# Reading an Antibody Interface on an HMA Domain, Mutation by Mutation

The target is an HMA domain-containing protein, shown here as one chain.

Target sequence: MYEFNIQNMTCGHCKGTVEKAIKAADPAAVATVDLASKSATVETTLDPAIIGKAIQDAGYPVSYTTR

Starting antibody, heavy-chain then light-chain: VH: QVQLPESGPRLVKPSETLSLTCSVSGESISSSNAFWTWIRQHPGKGLEWIGNINSGGYTFYSPSLKTRLTISIDTSKNQFYLRLNSATAADTAVYYCARSGLTEISPSSNAYIMDVWGQGTTVTVSS VL: DIVMTQSPLSLPVTPGEPASISCRSSQSLLDSDGKTSLDWYLQKPGQSPQLLIYLASNRASGVPDRFSGSGSGTYFTLKISRVEAEDVGVYYCMQSSTDYDTFGQGTKVEIK

In silico complex, binder last:
Amino acid sequence: MYEFNIQNMTCGHCKGTVEKAIKAADPAAVATVDLASKSATVETTLDPAIIGKAIQDAGYPVSYTTR
Amino acid sequence: QVQLPESGPRLVKPSETLSLTCSVSGESISSSNAFWTWIRQHPGKGLEWIGNINSGGYTFYSPSLKTRLTISIDTSKNQFYLRLNSATAADTAVYYCARSGLTEISPSSNAYIMDVWGQGTTVTVSS
Amino acid sequence: DIVMTQSPLSLPVTPGEPASISCRSSQSLLDSDGKTSLDWYLQKPGQSPQLLIYLASNRASGVPDRFSGSGSGTYFTLKISRVEAEDVGVYYCMQSSTDYDTFGQGTKVEIK
Repeated sequence: MYEFNIQNMTCGHCKGTVEKAIKAADPAAVATVDLASKSATVETTLDPAIIGKAIQDAGYPVSYTTR
Repeated sequence: QVQLPESGPRLVKPSETLSLTCSVSGESISSSNAFWTWIRQHPGKGLEWIGNINSGGYTFYSPSLKTRLTISIDTSKNQFYLRLNSATAADTAVYYCARSGLTEISPSSNAYIMDVWGQGTTVTVSS
Repeated sequence: DIVMTQSPLSLPVTPGEPASISCRSSQSLLDSDGKTSLDWYLQKPGQSPQLLIYLASNRASGVPDRFSGSGSGTYFTLKISRVEAEDVGVYYCMQSSTDYDTFGQGTKVEIK
């Protein structure tokens, strides 16, 4: 499980874009995206760098840690 | 200064595809942190949000139009597009494009605001 | 879908007097980060819409301070403290709290 810290995610469309990006990168992932903390918690079997790149390519600067 | 002229055919036949272009000037569509938006206004009526797209190609559509609607972006031409399939007379309207840009509202807070609008283009769907 | 309901739909005004327009949403517009995604627009006769108020209460650049917005949750108000002739047009509220945006029906403000 990884926690992604996502910059500029300030609106419903932003949250929706991040959700779509994560699902496109890993359809099997379980993700919770939160506007208040500007974060996503993602359970994935993929390298978290792949998820991070998808979020960044969607327009959102991102970092992650293991939870 | 950002400008958003709309263009495309002013007359569309029923059952054909309504296609419009928004040309963005004064700002790069690929380098801006924005949602590029289509809105329409039927004769004598209020505003209706159609949908949007960001530079990454992520789209959101009005639930009432979703099944007929495609919004796309070409960052090399600095343009985004509206396609509405199976046009009917009910699609007759003035069509606007608009920009929702990420704006700092305080030192620690940003918001997307729709602060730039095109001039609008009238499309008539008629035989 | 979120429905936005404006009241009144027509508002005849006298210059120099206050005006008030309400907007009600079918669901709360309060986002999880504490922001309220409710904006106000004015469409003057023959013009494109222009932004007046964003996030319920913030005036957009260049908007006179006679315009103010307030409200939270499901009920919102736009006030004009002293109406001027240039304020005529149709006022719209819009929600952007979900994956799609919704406009209210509009309130036509005109000089009586």

Every structure here, and every change in binding, is a computational model's prediction; none of it was observed in an experiment. Residues are numbered sequentially along each chain as shown.

## Light-chain S32->Q and S96->G

What happens when a light-chain CDR-L1 residue grows while a CDR-L3 residue shrinks? In the starting design, which is the current lead, S32 lightly touches the target's D34, L35 and A36, and S96 grazes the target's G12.

By the score the pair is level with the current lead, which stays. Q32 now rests against A36, and G96 shares a backbone-to-backbone hydrogen bond with G12. Meanwhile heavy-chain N54 swaps its hydrogen bond to the backbone of A58 for one to T17, and the backbone of heavy-chain T59 loses its bond to K20. Gains and losses may simply offset each other.

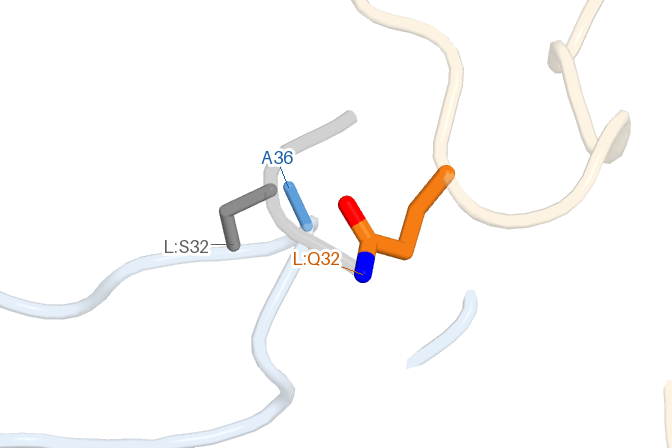
Light-chain S32->Q beside the target's A36, with the old side chain gray, the new one orange, the target blue, and the old binder laid onto the new pose. Throughout, dashed lines are the polar contacts of just the one model drawn; some don't hold up in repeat predictions, and the text doesn't count them.

## Heavy-chain F60->Y and light-chain S32->D

Can a ring that also carries a hydroxyl do more than a plain ring? Heavy-chain F60, in CDR-H2, lies against the target's H13, G16, T17 and K20. Light-chain S32 changes in the same round, from its light contact with D34, L35 and A36 to an acid.

The answer is no clear change: the round is level by the score, and the lead stays. Y60 keeps its contact with H13 and hydrogen-bonds to T17 and to the backbone of H13 and T17, while D32 forms a salt bridge with K15. A likely reading is that Y60's new polar contacts only replace the nonpolar surface F60 had covered.

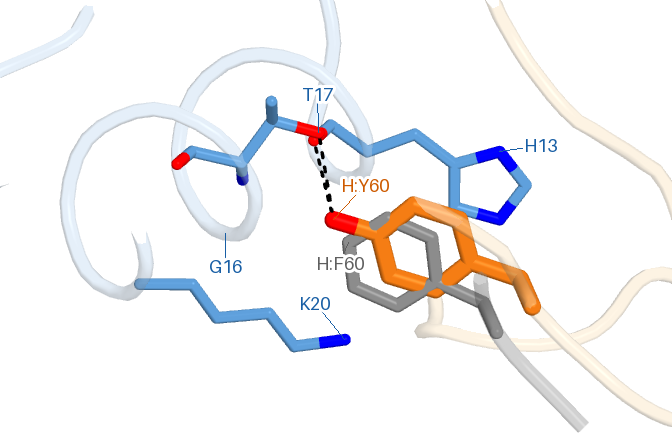
Heavy-chain F60->Y with the target's H13, G16, T17 and K20.

## Heavy-chain F35->L and G56->H, light-chain D33->Y and D101->T

What if four CDR positions change at once? Heavy-chain F35 sits against H13 and C14, and G56 lightly touches D57. Light-chain D33 lies against L35 and A36, while D101 hydrogen-bonds to H13.

This round is far inferior by the score, so the current lead remains. The model gives no trustworthy placement for the variant, so its new contacts can't be read. With four mutations together, none can be singled out.

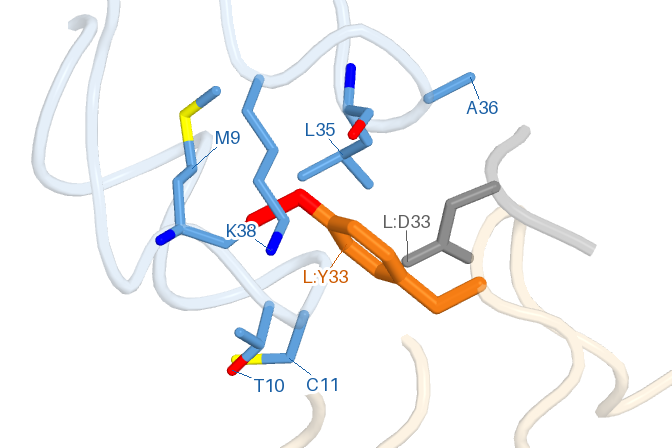
Light-chain D33->Y near the target's M9, T10, C11, L35, A36 and K38.

## Light-chain D31->M, D99->E and D101->E

Does lengthening two CDR-L3 acids help them hold H13? D99 reaches H13 through its backbone, D101 through its side chain. In CDR-L1, D31 only grazes L35 before it becomes M.

The trio is inferior by the score, and the lead is unchanged. Again the predicted pose is too uncertain to show what the new side chains do. Both acids keep their charge, so charge alone doesn't explain the drop.

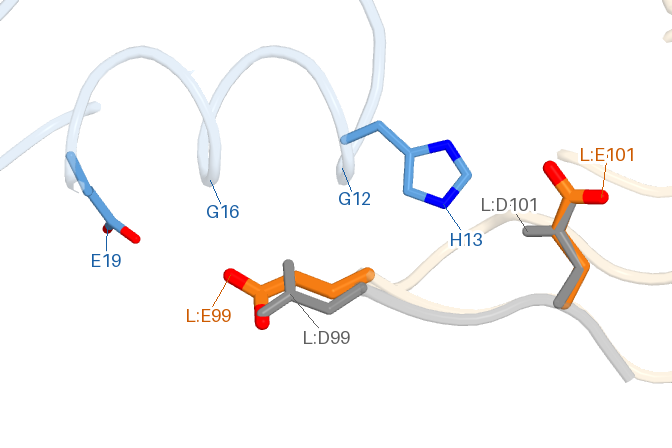
Light-chain D99->E and D101->E with the target's G12, H13, G16 and E19.

## Heavy-chain F60->T and light-chain D99->Y

How much does heavy-chain position 60 matter if its ring gives way to a small polar side chain? F60 covers H13, G16, T17 and K20. On the light-chain, D99, whose backbone bonds to H13, turns aromatic.

By the score the result is far inferior, and the lead holds its place. No reliable pose accompanies it, so the contacts offer no explanation, and the two mutations can't be separated.

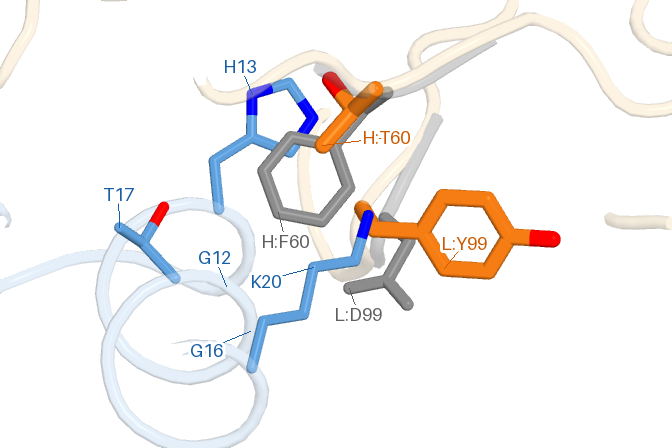
Heavy-chain F60->T and light-chain D99->Y, laid onto the earlier design's pose, with the target's G12, H13, G16, T17 and K20.

## Heavy-chain F60->D, L102->P and E104->L, light-chain D99->E

What if position 60 carries a negative charge instead? F60 still spans H13, G16, T17 and K20. In CDR-H3, L102 lies on N8 and E104 has no lasting contact. Light-chain D99 bonds to H13 through its backbone.

This combination is superior by the score and becomes the current lead. D60 touches and hydrogen-bonds to H13 and forms a salt bridge with K20. P102 just grazes T10, L104 has no lasting contact, and E99 touches H13 only lightly. Heavy-chain N110 now meets T10, and Y112 shifts from C14 to H13. The opposite charges of D60 and K20 probably help, though nothing here isolates that mutation.

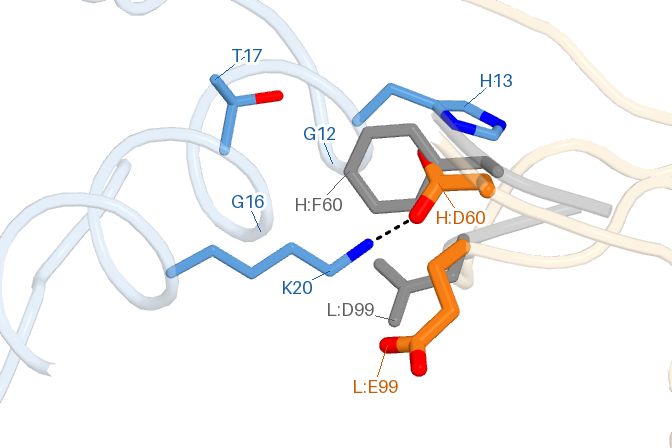
Heavy-chain F60->D and light-chain D99->E with the target's G12, H13, G16, T17 and K20.

## Heavy-chain D60->N and light-chain S96->I

Is it D60's charge that counts, or merely its shape? N is nearly the same size but neutral. D60 holds H13 and K20; light-chain S96, with no lasting contact, becomes the bulkier I.

The pair is inferior by the score, and D60 and S96 stay in the lead. N60 keeps a hydrogen bond to K20 but loses H13 and the salt bridge, while I96 merely brushes G12. Losing the charge is a plausible cause, although I96 could contribute.

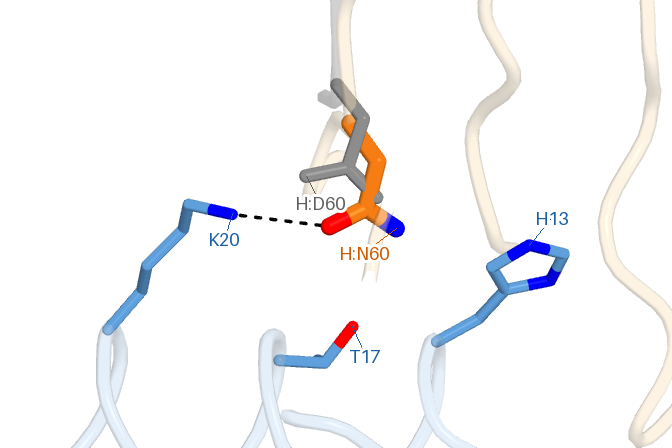
Heavy-chain D60->N with the target's H13, T17 and K20.

## Heavy-chain N33->P and N110->D, light-chain E99->D

Can the interface spare a hydrogen bond? Heavy-chain N33, in CDR-H1, makes one to the backbone of N8, and P cannot replace it. In CDR-H3, N110 lies against T10. Light-chain E99 lightly touches H13.

By the score, this round comes out superior, and all three mutations enter the current lead. P33 has no lasting contact, as expected. D110 stays on T10 and adds a hydrogen bond from its backbone; D99 still only grazes H13. Elsewhere P102 settles on C14, and light-chain K35 hydrogen-bonds to the backbone of T10. These gains may outweigh the lost bond, but the credit can't be divided.

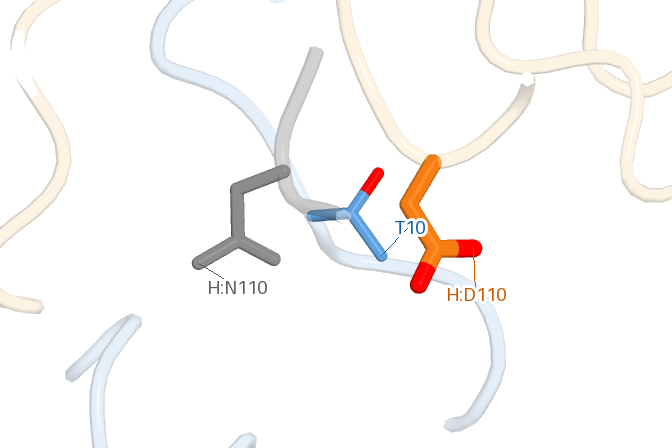
Heavy-chain N110->D with the target's T10, the old binder laid onto the new pose.

## Heavy-chain G56->D, light-chain T98->S and Y100->M

If one acid in CDR-H2 suits this target, would another nearby? Heavy-chain G56 lightly touches D57 and A58. Light-chain T98 grazes G12 and H13, and Y100 grazes H13.

The round is far inferior by the score; the lead keeps G56, T98 and Y100. D56 does gain firmer contact with A58, while S98 and M100 touch much as before. A second acid close to the target's own D57 may be repelled, though the two light-chain mutations also remain suspects.

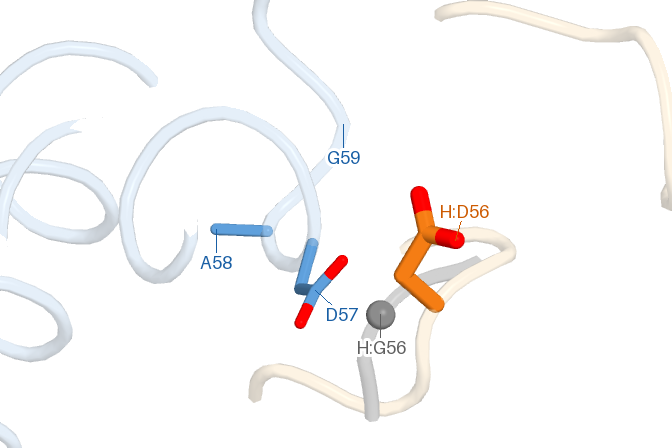
Heavy-chain G56->D with the target's D57, A58 and G59.

## Heavy-chain Y58->T and D60->E

What becomes of CDR-H2 when Y58 loses its ring and D60 gains length? Y58 covers T17, K20, A21 and A58, next to D60's contacts with H13 and K20.

By the score the outcome is far inferior, and neither mutation is kept. T58 reaches only T17 and K20. E60 still touches and hydrogen-bonds to H13, but its salt bridge with K20 is gone. The smaller T58 probably leaves nonpolar surface uncovered, and E60 may add to the damage.

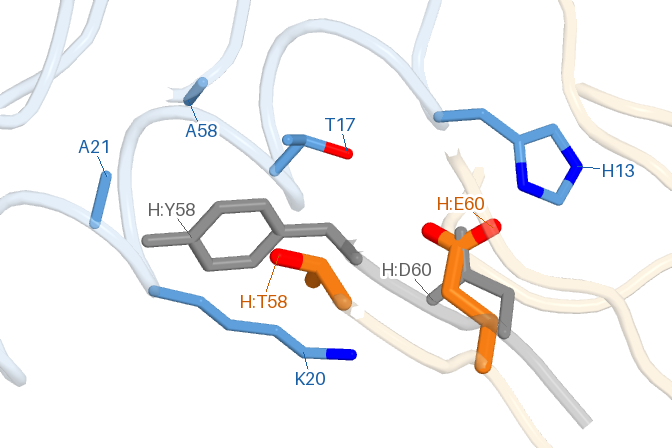
Heavy-chain Y58->T and D60->E with the target's H13, T17, K20, A21 and A58.

## Heavy-chain P33->N, L104->K and D110->E, light-chain K35->N

Does restoring N33 bring back its bond while three other positions change? P33 has no lasting contact, L104 grazes N8, and D110 meets T10 through its side chain and its backbone. Light-chain K35 hydrogen-bonds to the backbone of T10.

Far inferior, by the score, is the verdict on the four, so the lead stands. N33 only brushes A58 and G59. K104 and light-chain N35 have no lasting contact, and E110 keeps its backbone bond to T10 while moving onto N8. N35 is shorter than K35 and may not reach T10, but any of the four could matter.

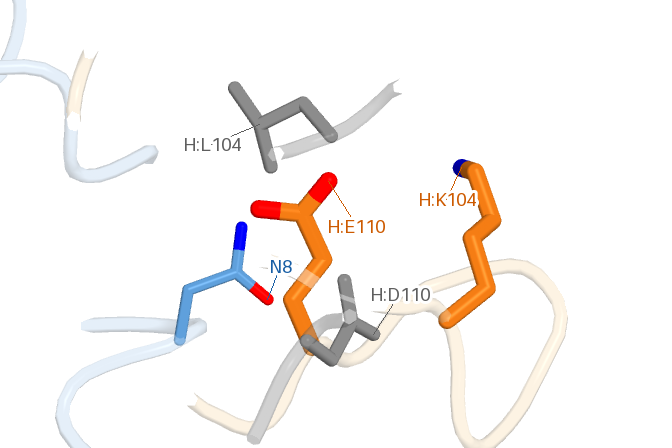
Heavy-chain D110->E and L104->K with the target's N8, the old binder laid onto the new pose.

## Heavy-chain G56->A and light-chain D33->G

What does a single methyl group do at heavy-chain position 56, where G56 barely meets D57 and A58? And what if light-chain D33, lying against L35 and A36, loses its side chain altogether?

Together they are superior by the score, and both join the current lead. A56 now rests on A58, while G33 touches L35 and A36 only faintly. The small nonpolar contact between A56 and A58 is a reasonable explanation, though removing D33's charge may also help.

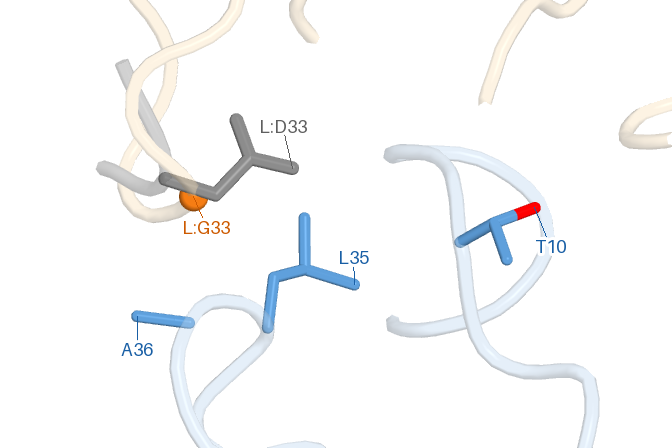
Light-chain D33->G with the target's T10, L35 and A36.

## Heavy-chain N54->L, P102->F and Y112->S, light-chain T98->L

Could larger nonpolar side chains make up for a lost ring? Heavy-chain N54 hydrogen-bonds to the backbone of A58, P102 rests on C14, and Y112 covers C11 and H13. Light-chain T98 grazes G12 and H13.

This set is far inferior by the score, and the lead is retained. L54 lies on T17, F102 grazes Y60, L98 touches as lightly as T98 did, and S112 has no lasting contact. The absence of Y112's broad ring is a likely contributor, but not one isolated here.

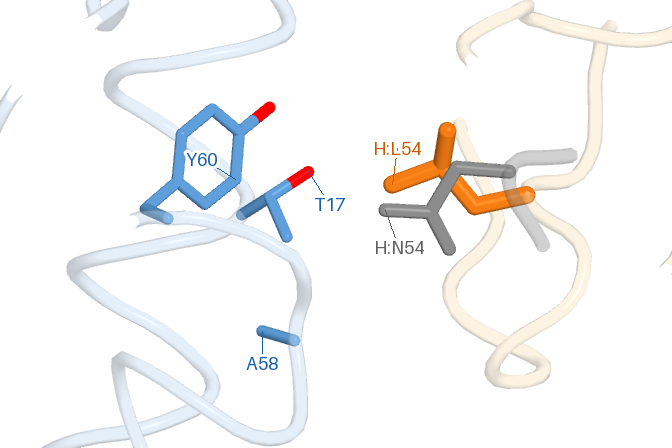
Heavy-chain N54->L with the target's T17, A58 and Y60.

## Heavy-chain N54->P, light-chain D31->L, S32->D and D101->E

Is N54's hydrogen bond to the backbone of A58 expendable? Three light-chain residues change alongside it: D31, which grazes L35; S32, which lightly touches K15, D34, L35 and A36; and D101, hydrogen-bonded to H13.

The four are inferior by the score, and the lead doesn't move. P54 grazes T17, L31 has no lasting contact, and E101 keeps its bond to H13. D32 rests on L35 but sits near the target's D34, where like charges may repel. Y58 also loses A58, so D32 is not the only suspect.

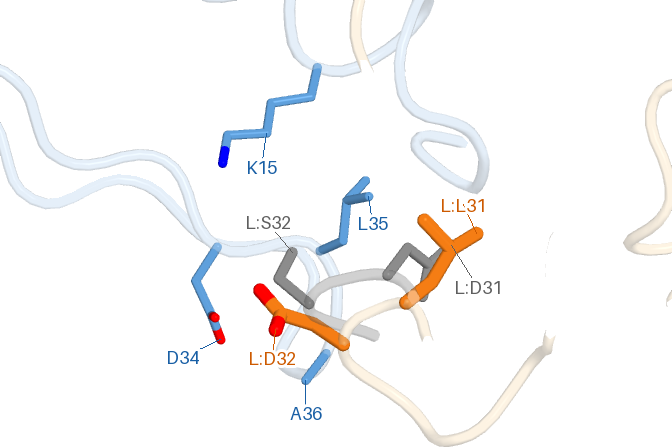
Light-chain S32->D and D31->L with the target's K15, D34, L35 and A36.

## Heavy-chain P107->E, light-chain L30->V, S37->Y and T98->V

Do changes at quiet positions matter? Heavy-chain P107 and light-chain L30 and S37 have no lasting contact, and T98 only grazes G12 and H13.

Hardly, it seems: the round is level by the score, and the lead stays as it is. Y37 reaches C11 and L35, V98 touches as T98 did, and E107 and V30 remain out of contact. Why Y37's added contact brings no predicted gain is not apparent from the structure.

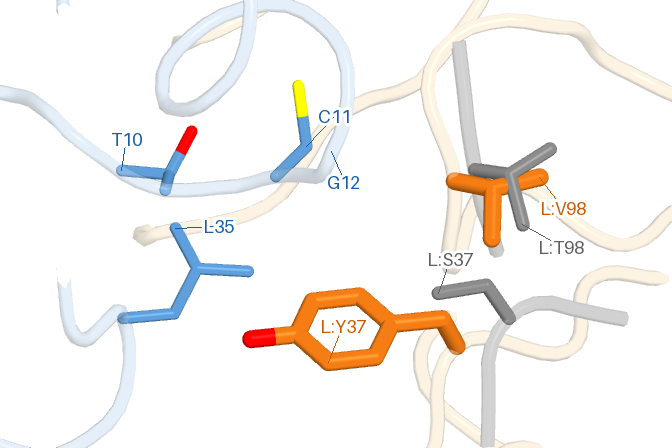
Light-chain S37->Y and T98->V with the target's T10, C11, G12 and L35.

## Heavy-chain A56->I and P102->M

If A56 rests well on A58, would a bigger nonpolar side chain rest better? A56 becomes I, and P102, placed on C14, becomes M.

By the score the pair is far inferior, leaving A56 and P102 in the lead. I56 still contacts A58, but neighboring Y58 loses A21, and M102 trades C14 for N8. I56 may be too bulky beside Y58, though M102 could share the blame.

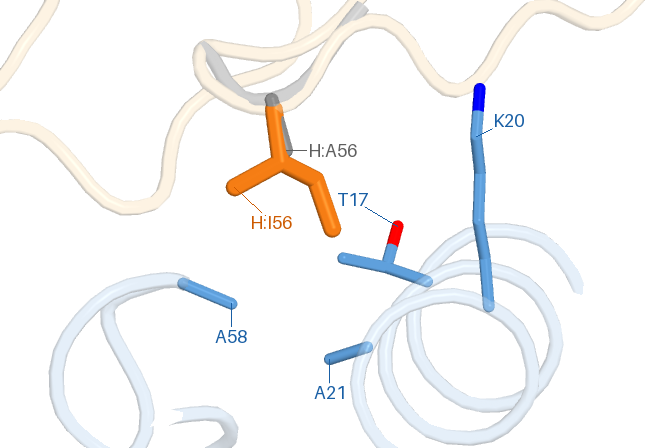
Heavy-chain A56->I with the target's T17, K20, A21 and A58, the old binder laid onto the new pose.

## Heavy-chain N54->H and Y112->Q, light-chain K35->S

Can polar replacements preserve what N54, Y112 and K35 do? N54 hydrogen-bonds to the backbone of A58, Y112 covers C11 and H13, and light-chain K35 bonds to the backbone of T10.

The trio is far inferior by the score, and the lead remains in place. H54 keeps the bond to A58 and adds contact with T17. Q112 touches C11 and C14 but not H13, S35 has no lasting contact, and A56 and Y58 both lose A58. Q112's missing ring is a plausible factor among several.

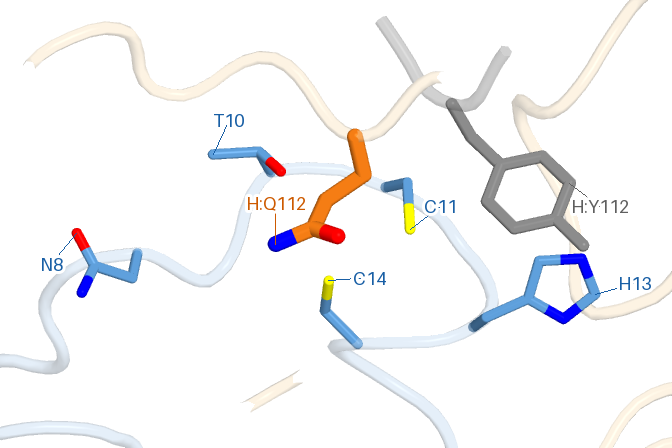
Heavy-chain Y112->Q with the target's N8, T10, C11, H13 and C14.

## The design that stands at the end

The overall best is the lead formed by heavy-chain G56->A and light-chain D33->G on top of the earlier gains. It is far superior to the starting design by the score. It differs at heavy-chain N33->P, G56->A, F60->D, L102->P, E104->L and N110->D, and at light-chain D33->G.

Final design: VH: QVQLPESGPRLVKPSETLSLTCSVSGESISSSPAFWTWIRQHPGKGLEWIGNINSAGYTDYSPSLKTRLTISIDTSKNQFYLRLNSATAADTAVYYCARSGPTLISPSSDAYIMDVWGQGTTVTVSS VL: DIVMTQSPLSLPVTPGEPASISCRSSQSLLDSGGKTSLDWYLQKPGQSPQLLIYLASNRASGVPDRFSGSGSGTYFTLKISRVEAEDVGVYYCMQSSTDYDTFGQGTKVEIK

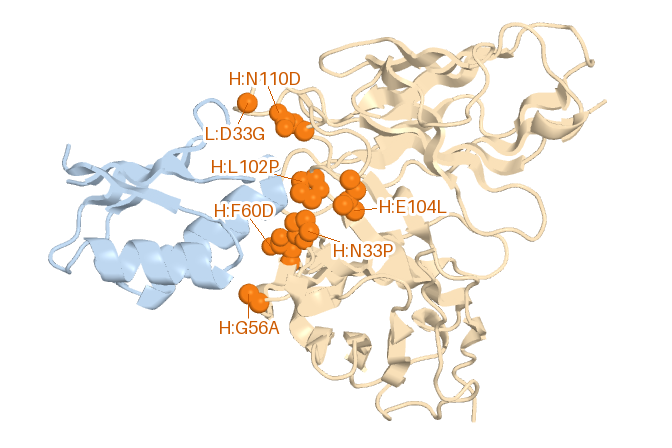
The whole final complex, with the target pale blue, the binder pale orange, and side chains that differ from the start shown as orange spheres.

## What this target wants from a binder

The predictions favor a heavy-chain CDR-H2 that meets the target's helices with both charge and a ring. At position 60, D suits H13 and K20 best: Y is level with F, while N, E and T all appear in inferior rounds. Y58 should probably stay, since its ring covers T17, K20, A21 and A58. Position 56 favors a small nonpolar residue: A appears in a superior round, and H, D and I in far inferior ones. N54 is worth keeping for its bond to the backbone of A58, although H54 preserves that bond in a far inferior round.

In CDR-H3, Y112 seems to need its ring against C11 and H13, as S and Q both accompany large losses. P102 is favored over F or M. D110 is favored over E, and in the final model it pairs with K38.

The light-chain plays a smaller, less certain part. K35 looks useful for reaching T10, since N and S both lose that bond. D101 is best left holding H13. Positions 32 and 98 each tolerate some change, with little predicted benefit.

What should a designer avoid? Extra acid near D57 or D34, bulk at heavy-chain position 56, and loss of the rings at 58 and 112. Because the mutations came in groups, these are leanings to test one at a time, not settled rules.